# Side-chain swaps in an antibody Fv modelled against chloroplast RBCX protein 1

The target was chloroplastic chaperonin-like RBCX protein 1 from Pentapetalae: MESSSSSLLLHHSCFNPKFGKRPLLAYPLMRNPRNRKPTRICSNKMYVPGFGEASPEAKAAKHLHDFFTYVAVRIVSAQLESYNHEAYLELREFLDTNSVSDGDKFCAALMRRSSRHMKIALRILEVRSAYCKNDFEWDNLKRLSFKNVDGFNTKLMREYVLETSHVEKPDSDT

The starting binder was this antibody Fv: VH: EVQLQESGPSLVKPSQTLSLTCSVTGDTEGYGAWSWIRKFPGNKLEYMGYIQTEGNTIYHPSLKSRISITRDTSKNQYYLQLNSVTTEDTATYYCASVLGHVWGAGTTVTVSS VL: DIVLTQSPATLSVTPGDSVSLSCRASQSVSVFLHWYQQKSHESPRLLIKYASTLLSGIPSRFSGSGSGTDFTLSINSVETEDFGMYFCQQDETRVRTFGGGTKLEIK

Structure prediction before any mutation:
Amino acid sequence: MESSSSSLLLHHSCFNPKFGKRPLLAYPLMRNPRNRKPTRICSNKMYVPGFGEASPEAKAAKHLHDFFTYVAVRIVSAQLESYNHEAYLELREFLDTNSVSDGDKFCAALMRRSSRHMKIALRILEVRSAYCKNDFEWDNLKRLSFKNVDGFNTKLMREYVLETSHVEKPDSDT
Amino acid sequence: EVQLQESGPSLVKPSQTLSLTCSVTGDTEGYGAWSWIRKFPGNKLEYMGYIQTEGNTIYHPSLKSRISITRDTSKNQYYLQLNSVTTEDTATYYCASVLGHVWGAGTTVTVSS
Amino acid sequence: DIVLTQSPATLSVTPGDSVSLSCRASQSVSVFLHWYQQKSHESPRLLIKYASTLLSGIPSRFSGSGSGTDFTLSINSVETEDFGMYFCQQDETRVRTFGGGTKLEIK
Repeated sequence: MESSSSSLLLHHSCFNPKFGKRPLLAYPLMRNPRNRKPTRICSNKMYVPGFGEASPEAKAAKHLHDFFTYVAVRIVSAQLESYNHEAYLELREFLDTNSVSDGDKFCAALMRRSSRHMKIALRILEVRSAYCKNDFEWDNLKRLSFKNVDGFNTKLMREYVLETSHVEKPDSDT
Repeated sequence: EVQLQESGPSLVKPSQTLSLTCSVTGDTEGYGAWSWIRKFPGNKLEYMGYIQTEGNTIYHPSLKSRISITRDTSKNQYYLQLNSVTTEDTATYYCASVLGHVWGAGTTVTVSS
Repeated sequence: DIVLTQSPATLSVTPGDSVSLSCRASQSVSVFLHWYQQKSHESPRLLIKYASTLLSGIPSRFSGSGSGTDFTLSINSVETEDFGMYFCQQDETRVRTFGGGTKLEIK
């Protein structure tokens, strides 16, 4: 749902009772969810429309969950290639015909394929959990995400300034 | 046992859309993933693409702008559409299991005026 | 695209001869190369998967070898029913490709 203020799409907005109470950020902030409603800046969290009942963080976590499933499949595939070639080929054949884009649907289908596939699926679940908890560097994800936003925003602005300063590109005649 | 049967027109005019159906029977394990492959005059094979069990498709890049593989799982039918055909699309068209264990008999399609 | 080059294009033999058909990939396909036979007026038939695994029901005179870029299909003592086209096919990538084929014909 939208509030009455969609003009502050990039502003923080805060209206979650638990999160809106302690919003300390390095920059000012704000925002709110639905059926709105004048938007006002409060507690350093912007309103983010269009996410239905799920928070933006919940949606991002779902994407990470599917990414960790994909990573786990790659790790298990590499292990099977070294230690159990028959199981490796069975997993590869399943991957040819079944998408890993929804990690849990993939694992559920794999478990139900046969008893051998079920063992592979259980290993994937174990590796997914271990990778998420022990190997993935969560602080580095945050650091890279901030760096990428700042860096790519700056790059886009520089490219725009260069184009609008009447500098002609060598291969641009049309 | 799995059986595949292609059906559709044997003659299509240039610039039209070629539409073929693959009817699948006996897929008791529920694989639900099938390929379209064609053989040109001169005995060259081309793997056109396939549809996965959940409905995702993978196409040969040279066909990506013209090809569509779709399905009706309630009928166990899988469809090939190839837009804007030319005489170079004249071929025998096969549906097959993705791993190549089962093939239909093929249907020959001629593209001509 | 991974290009598969089959040689020779045509191989003329007498029944009883032993033959080898070559398939060369433009880049490594590991063991993800498969061999098909297609006789006149028939659909293709998978003979060998993963370079060397013979499918059930295929005569033992057929065998496959190789990995990476160079692959061979061998037929010990060719029989009259073996004449026809032979294709290699790779699925190391999702964009699957066939070789140009080798025609095995009676001398």

The site centered on a helical stretch of the target carrying Y88, L89, R92, E93, L95, D96 and T97, followed by a loop at N98 and S99. Every structure and every effect on binding described here came from computation, and none was measured. Numbering is sequential along each chain and follows no antibody scheme. Each variant was built on the best design so far, called the baseline, and compared with it.

## The helix face around target E93, D96 and T97

The first variant combined heavy-chain A33L + V98A with light-chain Y50L. Heavy-chain A33 and V98 both rested against target T97, while light-chain Y50 lay over target L89 and E93 and hydrogen-bonded to the latter. The calculation disfavored the variant. It could not be placed reliably on the target, so its contacts were unknown. Resizing both neighbors of T97 may have spoiled the fit, but the lost tyrosine could also have mattered.

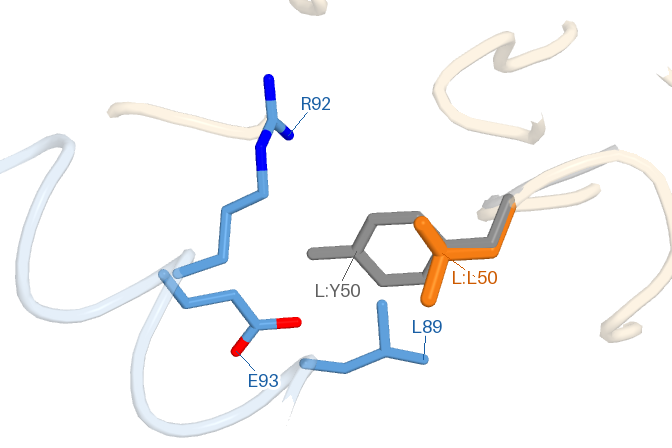
Light-chain Y50L, overlaid on the earlier design's pose, with the old side chain in gray, the new one in orange and target L89, R92 and E93 in blue. In every panel, a dashed line is a polar contact in that particular model; the description keeps to bonds found in a majority of the models.

Next came light-chain D91S alone. This CDR-L3 aspartate hydrogen-bonded to target R92 through its backbone, and its side chain sat near target D96. Predicted binding was far stronger, and the variant became the baseline. Serine kept the backbone bond. Light-chain E92 gained a salt bridge to target R92, light-chain R96 settled against target D96, and heavy-chain L99 reached target T97, although light-chain Y50 stopped packing against E93. The likely explanation was that a small neutral side chain relieved the repulsion between neighboring carboxylates and let the loop sit better on the helix.

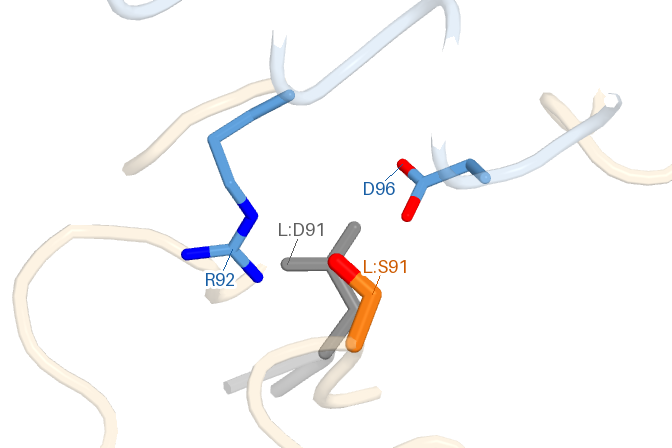
Light-chain D91S beside target R92 and D96.

Light-chain R96K changed the CDR-L3 arginine that leaned on target D96 and formed a salt bridge with it. The variant came out about level, so the baseline kept arginine. Lysine preserved the salt bridge, which suggested that positive charge was the main requirement here. Some contacts disappeared at no evident net cost: heavy-chain L99 with target T97, light-chain K49 with E93, and the light-chain S91 backbone with R92.

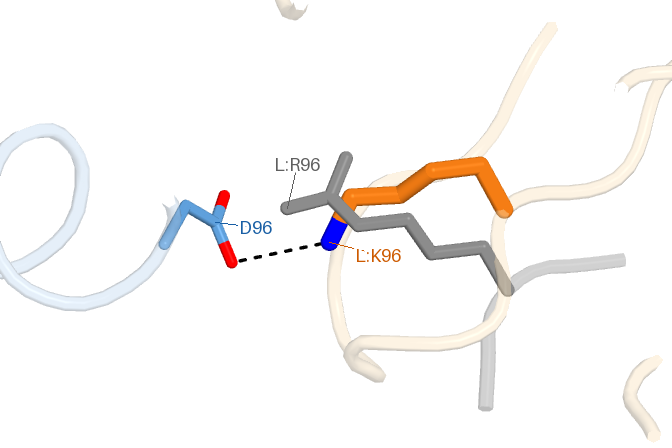
Light-chain R96K beside target D96.

## Heavy-chain loops at the end of the helix

Heavy-chain E29D + G30T + Q52R altered CDR-H1 and CDR-H2 together. E29 had formed a salt bridge with target R113, and G30 had no consistent partner. Q52 had hydrogen-bonded to the backbone of target L95 and D96 while lying against T97 and N98. This variant was predicted to bind far worse. The shorter D29 lost the salt bridge, and T30 only grazed R113. R52 shifted toward the target loop, bonding to the N98 backbone and touching S99. Glutamine is well suited to bonding with backbone groups exposed at a helix end, so its loss was a plausible cause, though the CDR-H1 swaps could have contributed.

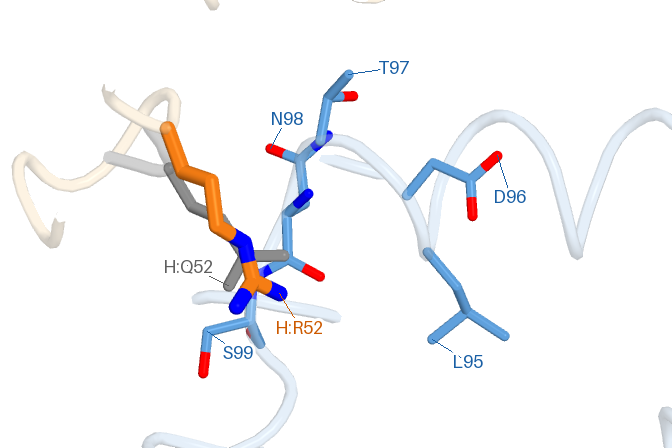
Heavy-chain Q52R with target L95, D96, T97, N98 and S99.

Heavy-chain Y50N replaced a CDR-H2 tyrosine that only brushed target D96. Predicted binding was essentially unchanged, and the swap was not kept. The asparagine had no lasting contact with the target, while heavy-chain N56 picked up a hydrogen bond to target S101. The ring apparently contributed little.

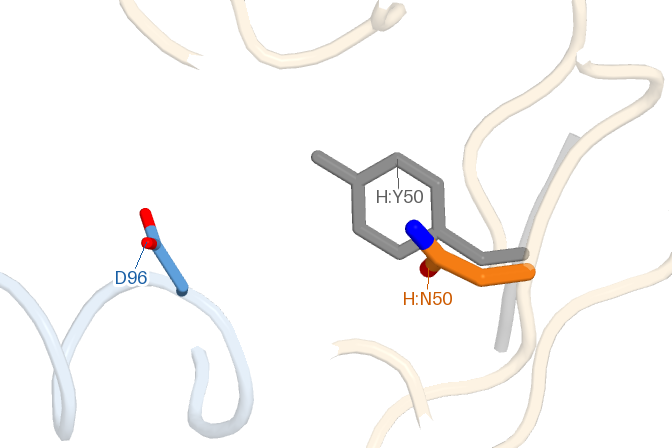
Heavy-chain Y50N near target D96.

## CDR-H3 and CDR-L1 along the helix

Another variant joined heavy-chain Y31F + V98E + L99R to light-chain F32L. Heavy-chain Y31 had skimmed target R113, while in CDR-H3, V98 touched target T97 and L99 touched both E93 and T97. Light-chain F32, in CDR-L1, lay across target Y88, L89 and R92. The variant came out far behind in the prediction, with no dependable binding geometry. Putting charges in place of the nonpolar side chains around T97 may have been costly, but that effect could not be separated from the other swaps.

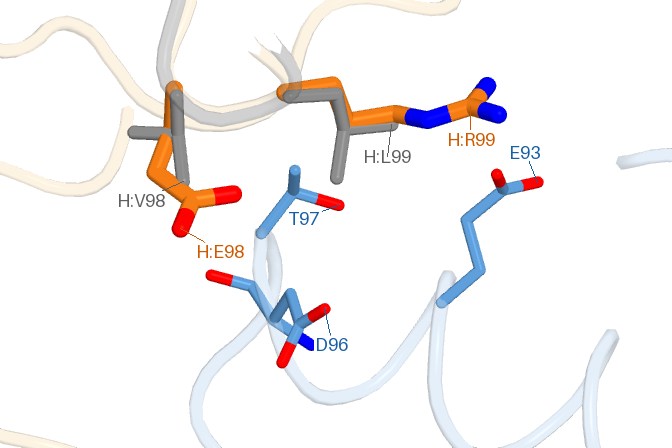
Heavy-chain V98E + L99R, overlaid on the earlier design's pose, with target E93, D96 and T97.

Heavy-chain E29P + A33L + Y50H + L99M followed. In the baseline, E29 paired with target R113, A33 sat against T97, Y50 lightly touched D96, and L99 covered E93 and T97. The calculation strongly disfavored this set, and the modelled complex was too uncertain for its contacts to be read. Both variants containing heavy-chain A33L had lost a clear placement, hinting that there was little room beside T97, although that swap was never tested alone.

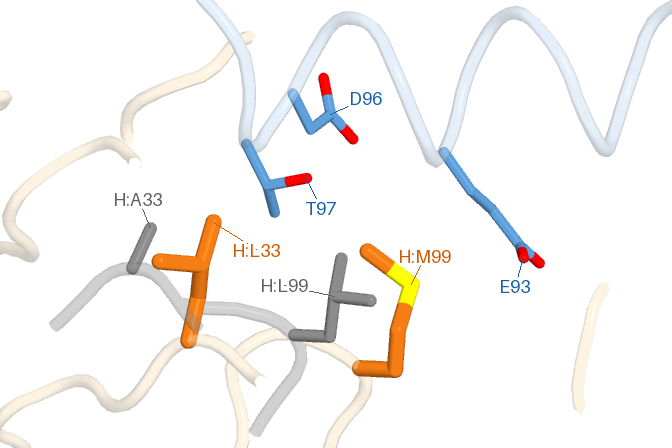
Heavy-chain A33L + L99M with target E93, D96 and T97.

Light-chain F32N, on its own, exchanged the ring that spanned target Y88, L89 and R92 for a small amide. Predicted binding was weaker. Asparagine touched R92 and hydrogen-bonded to it but no longer reached Y88 or L89. Light-chain E92 also lost its salt bridge to R92, while light-chain Y50 gained contacts with target R92, E93 and D96. The new contacts apparently did not make up for a broad nonpolar surface on this patch.

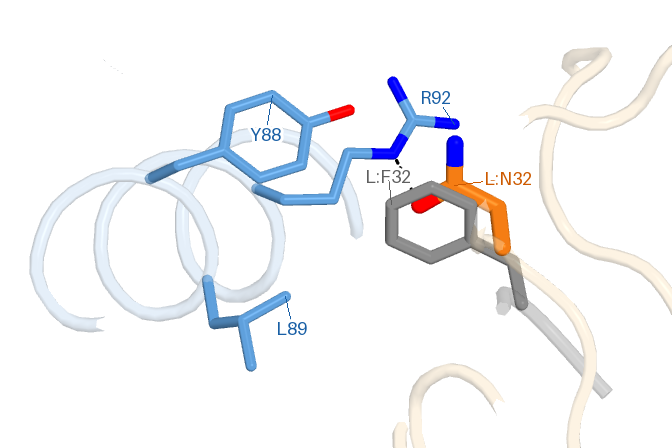
Light-chain F32N facing target Y88, L89 and R92.

Heavy-chain Q52K + L99I was then paired with light-chain F32Y. The old glutamine had bonded to the backbone of target L95 and D96, the leucine had met E93 and T97, and the phenylalanine had covered Y88, L89 and R92. The result was a much weaker predicted interaction. Heavy-chain K52 touched T97 without the backbone bonds, and I99 retained only E93. Light-chain Y32 added a hydrogen bond to R92 but let go of Y88. Each position gave something up, so the cost may have been shared.

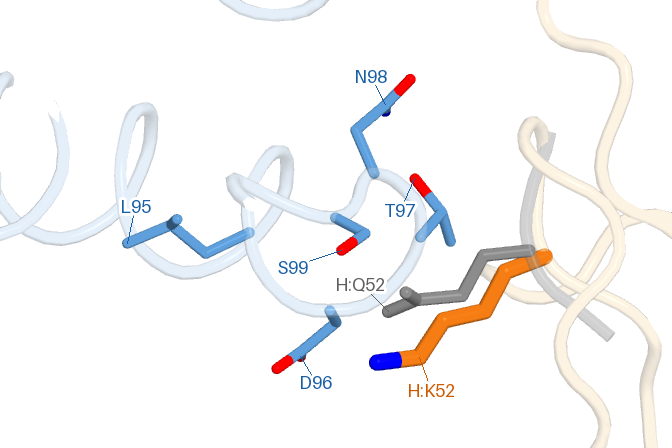
Heavy-chain Q52K with the target segment from L95 to S99.

## Around target D96 and R92

The next variant carried heavy-chain Y31D + E54P and light-chain R96K. Heavy-chain Y31 and E54 had made only glancing contact with target R113 and K105, respectively, and light-chain R96 had packed and paired with target D96. It came out ahead in the prediction, and all three swaps entered the baseline. Heavy-chain D31 now rested on target T97, P54 grazed S99, and light-chain K96 held the salt bridge. Heavy-chain T53 traded one of its bonds to T97 for a backbone-to-backbone bond with S99, heavy-chain V98 reached D96, and light-chain S91 lost its bond to R92. Since R96K alone had been neutral, the heavy-chain pair probably supplied the gain, perhaps with proline steadying CDR-H2 against the target loop.

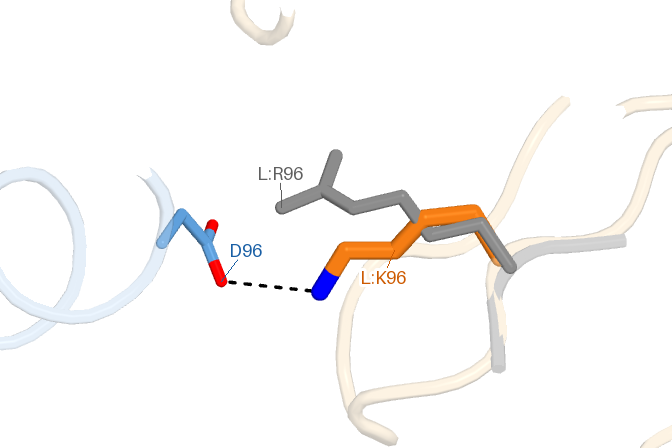
Light-chain R96K and target D96.

Heavy-chain D31S + Y50K + Q52K came with light-chain F32N. Beforehand, heavy-chain D31 touched target T97, Y50 brushed D96 and Q52 bonded to the L95 and D96 backbone, while light-chain F32 covered Y88, L89 and R92. The variant was predicted to bind worse. Heavy-chain S31 lost contact, K50 gained a salt bridge and a backbone bond to D96, and K52 kept the bond to L95 but not to D96. Light-chain N32 made only a hydrogen bond to R92. F32N had already been disfavored alone, so it may have masked any benefit from the added salt bridge.

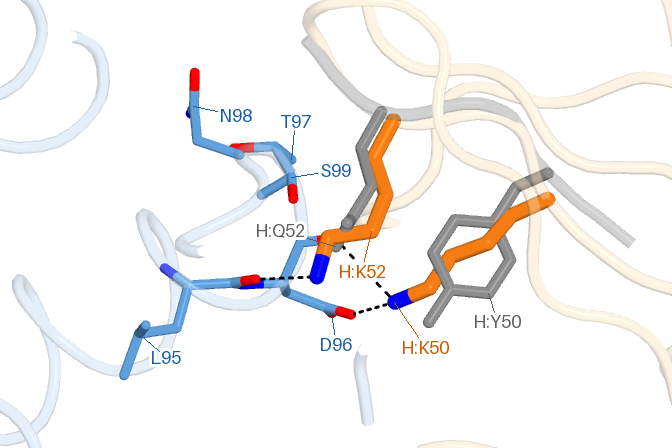
Heavy-chain Y50K + Q52K with target L95, D96, T97, N98 and S99.

Heavy-chain D31L + Y50S with light-chain F32D again changed the residues at target T97, at the edge of D96 and over the Y88, L89 and R92 patch. This combination fell far behind in the prediction. Neither new heavy-chain residue held on to the target. Light-chain D32 hydrogen-bonded to Y88 and formed a salt bridge with R92, but L89 lost this partner. Light-chain E92 lost its own bridge to R92, and light-chain Y50 lost its bond to E93. The aspartate seemed to have displaced an existing charge partner while giving up nonpolar contact.

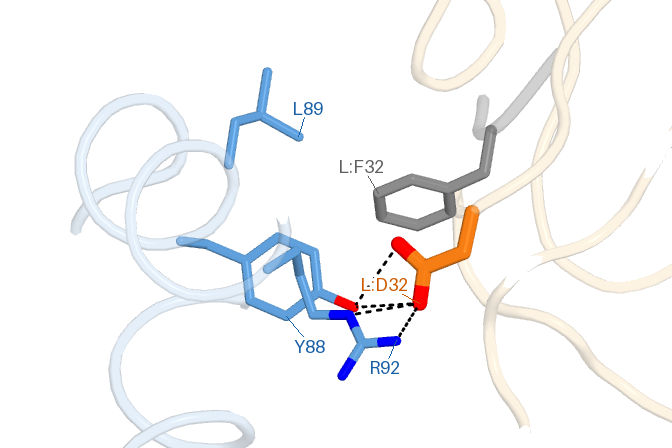
Light-chain F32D facing target Y88, L89 and R92.

## The rim of the interface and CDR-L2

Light-chain V95I enlarged a CDR-L3 residue that had no regular contact with the target. The calculation showed no real preference, and the baseline stayed as it was. Isoleucine did not reach the target either, which fitted the neutral result.

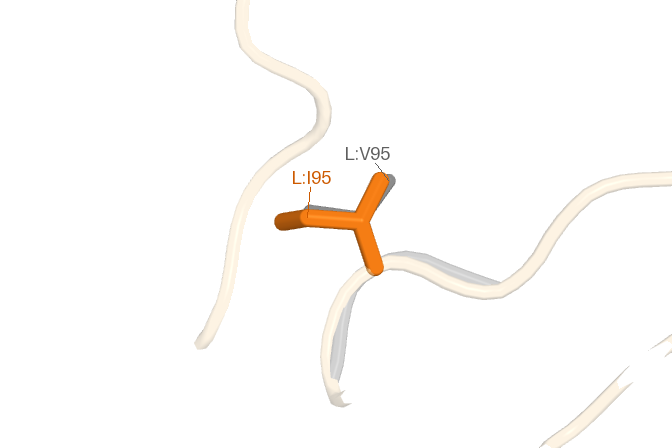
Light-chain V95I, with no target residue near enough to be drawn.

Heavy-chain T53Y was combined with light-chain V29I + Y50H + V95I. Heavy-chain T53 had made backbone-to-backbone bonds with target T97 and S99, light-chain Y50 in CDR-L2 had hydrogen-bonded to E93, and neither valine had a steady target partner. The calculation favored this variant, and it became the baseline with all four swaps. Heavy-chain Y53 kept the backbone bonds, and heavy-chain Q52 added packing against D96. Light-chain H50 lay against L89 and E93, while the isoleucines stayed off the target. The histidine's fit on the helix was a plausible contributor, but no variant isolated it.

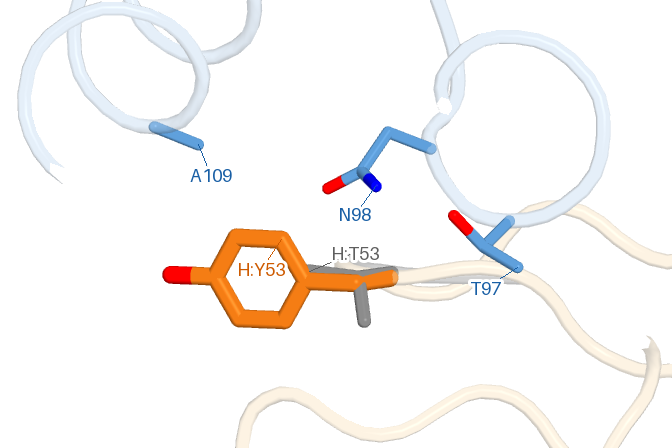
Heavy-chain T53Y with target T97, N98 and A109.

Light-chain F32I + H50V + K96H replaced the phenylalanine on target Y88, L89 and R92, the histidine on L89 and E93, and the lysine paired with D96. Predicted binding was far weaker. Light-chain I32 lost L89, V50 lost E93, and H96 offered D96 a hydrogen bond in place of the salt bridge. Heavy-chain V98 also came away from T97. Smaller branched side chains probably covered the helix less well, and a mostly neutral histidine would be a poor substitute for lysine's charge.

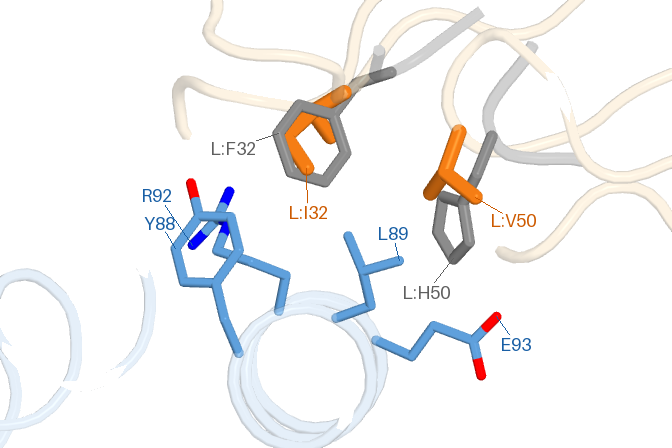
Light-chain F32I + H50V with target Y88, L89, R92 and E93.

## The whole interface

The best design carried heavy-chain Y31D + T53Y + E54P and light-chain V29I + Y50H + D91S + V95I + R96K. It was predicted to bind far better than the starting Fv, and its interface was modelled with confidence.

Its sequence was: VH: EVQLQESGPSLVKPSQTLSLTCSVTGDTEGDGAWSWIRKFPGNKLEYMGYIQYPGNTIYHPSLKSRISITRDTSKNQYYLQLNSVTTEDTATYYCASVLGHVWGAGTTVTVSS VL: DIVLTQSPATLSVTPGDSVSLSCRASQSISVFLHWYQQKSHESPRLLIKHASTLLSGIPSRFSGSGSGTDFTLSINSVETEDFGMYFCQQSETRIKTFGGGTKLEIK

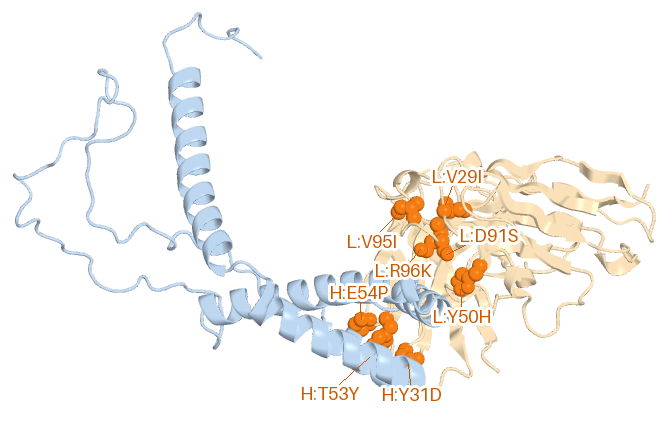
The whole final complex, with the target in pale blue, the binder in pale orange and the side chains that differ from the start as orange spheres.

The predictions most clearly favored matching the charge of target D96, with a neutral serine at light-chain 91 and lysine or arginine at light-chain 96. They also favored phenylalanine at light-chain 32, spread across target Y88, L89 and R92. In the best design, light-chain E92 paired with target R92, light-chain K49 paired with target E93, and a ring at light-chain 50 covered L89 and E93.

At the end of the helix, the favored designs surrounded target T97 with small heavy-chain A33 and nonpolar V98 and L99. They held the target backbone through heavy-chain Q52 and the main chain of heavy-chain 53. The calculations argued directly against aspartate at light-chain 91 and asparagine at light-chain 32. On the weaker evidence of combined swaps, they also disfavored other replacements for light-chain F32, extra bulk at heavy-chain 33, long basic side chains at heavy-chain 52, and charges at heavy-chain 98 and 99.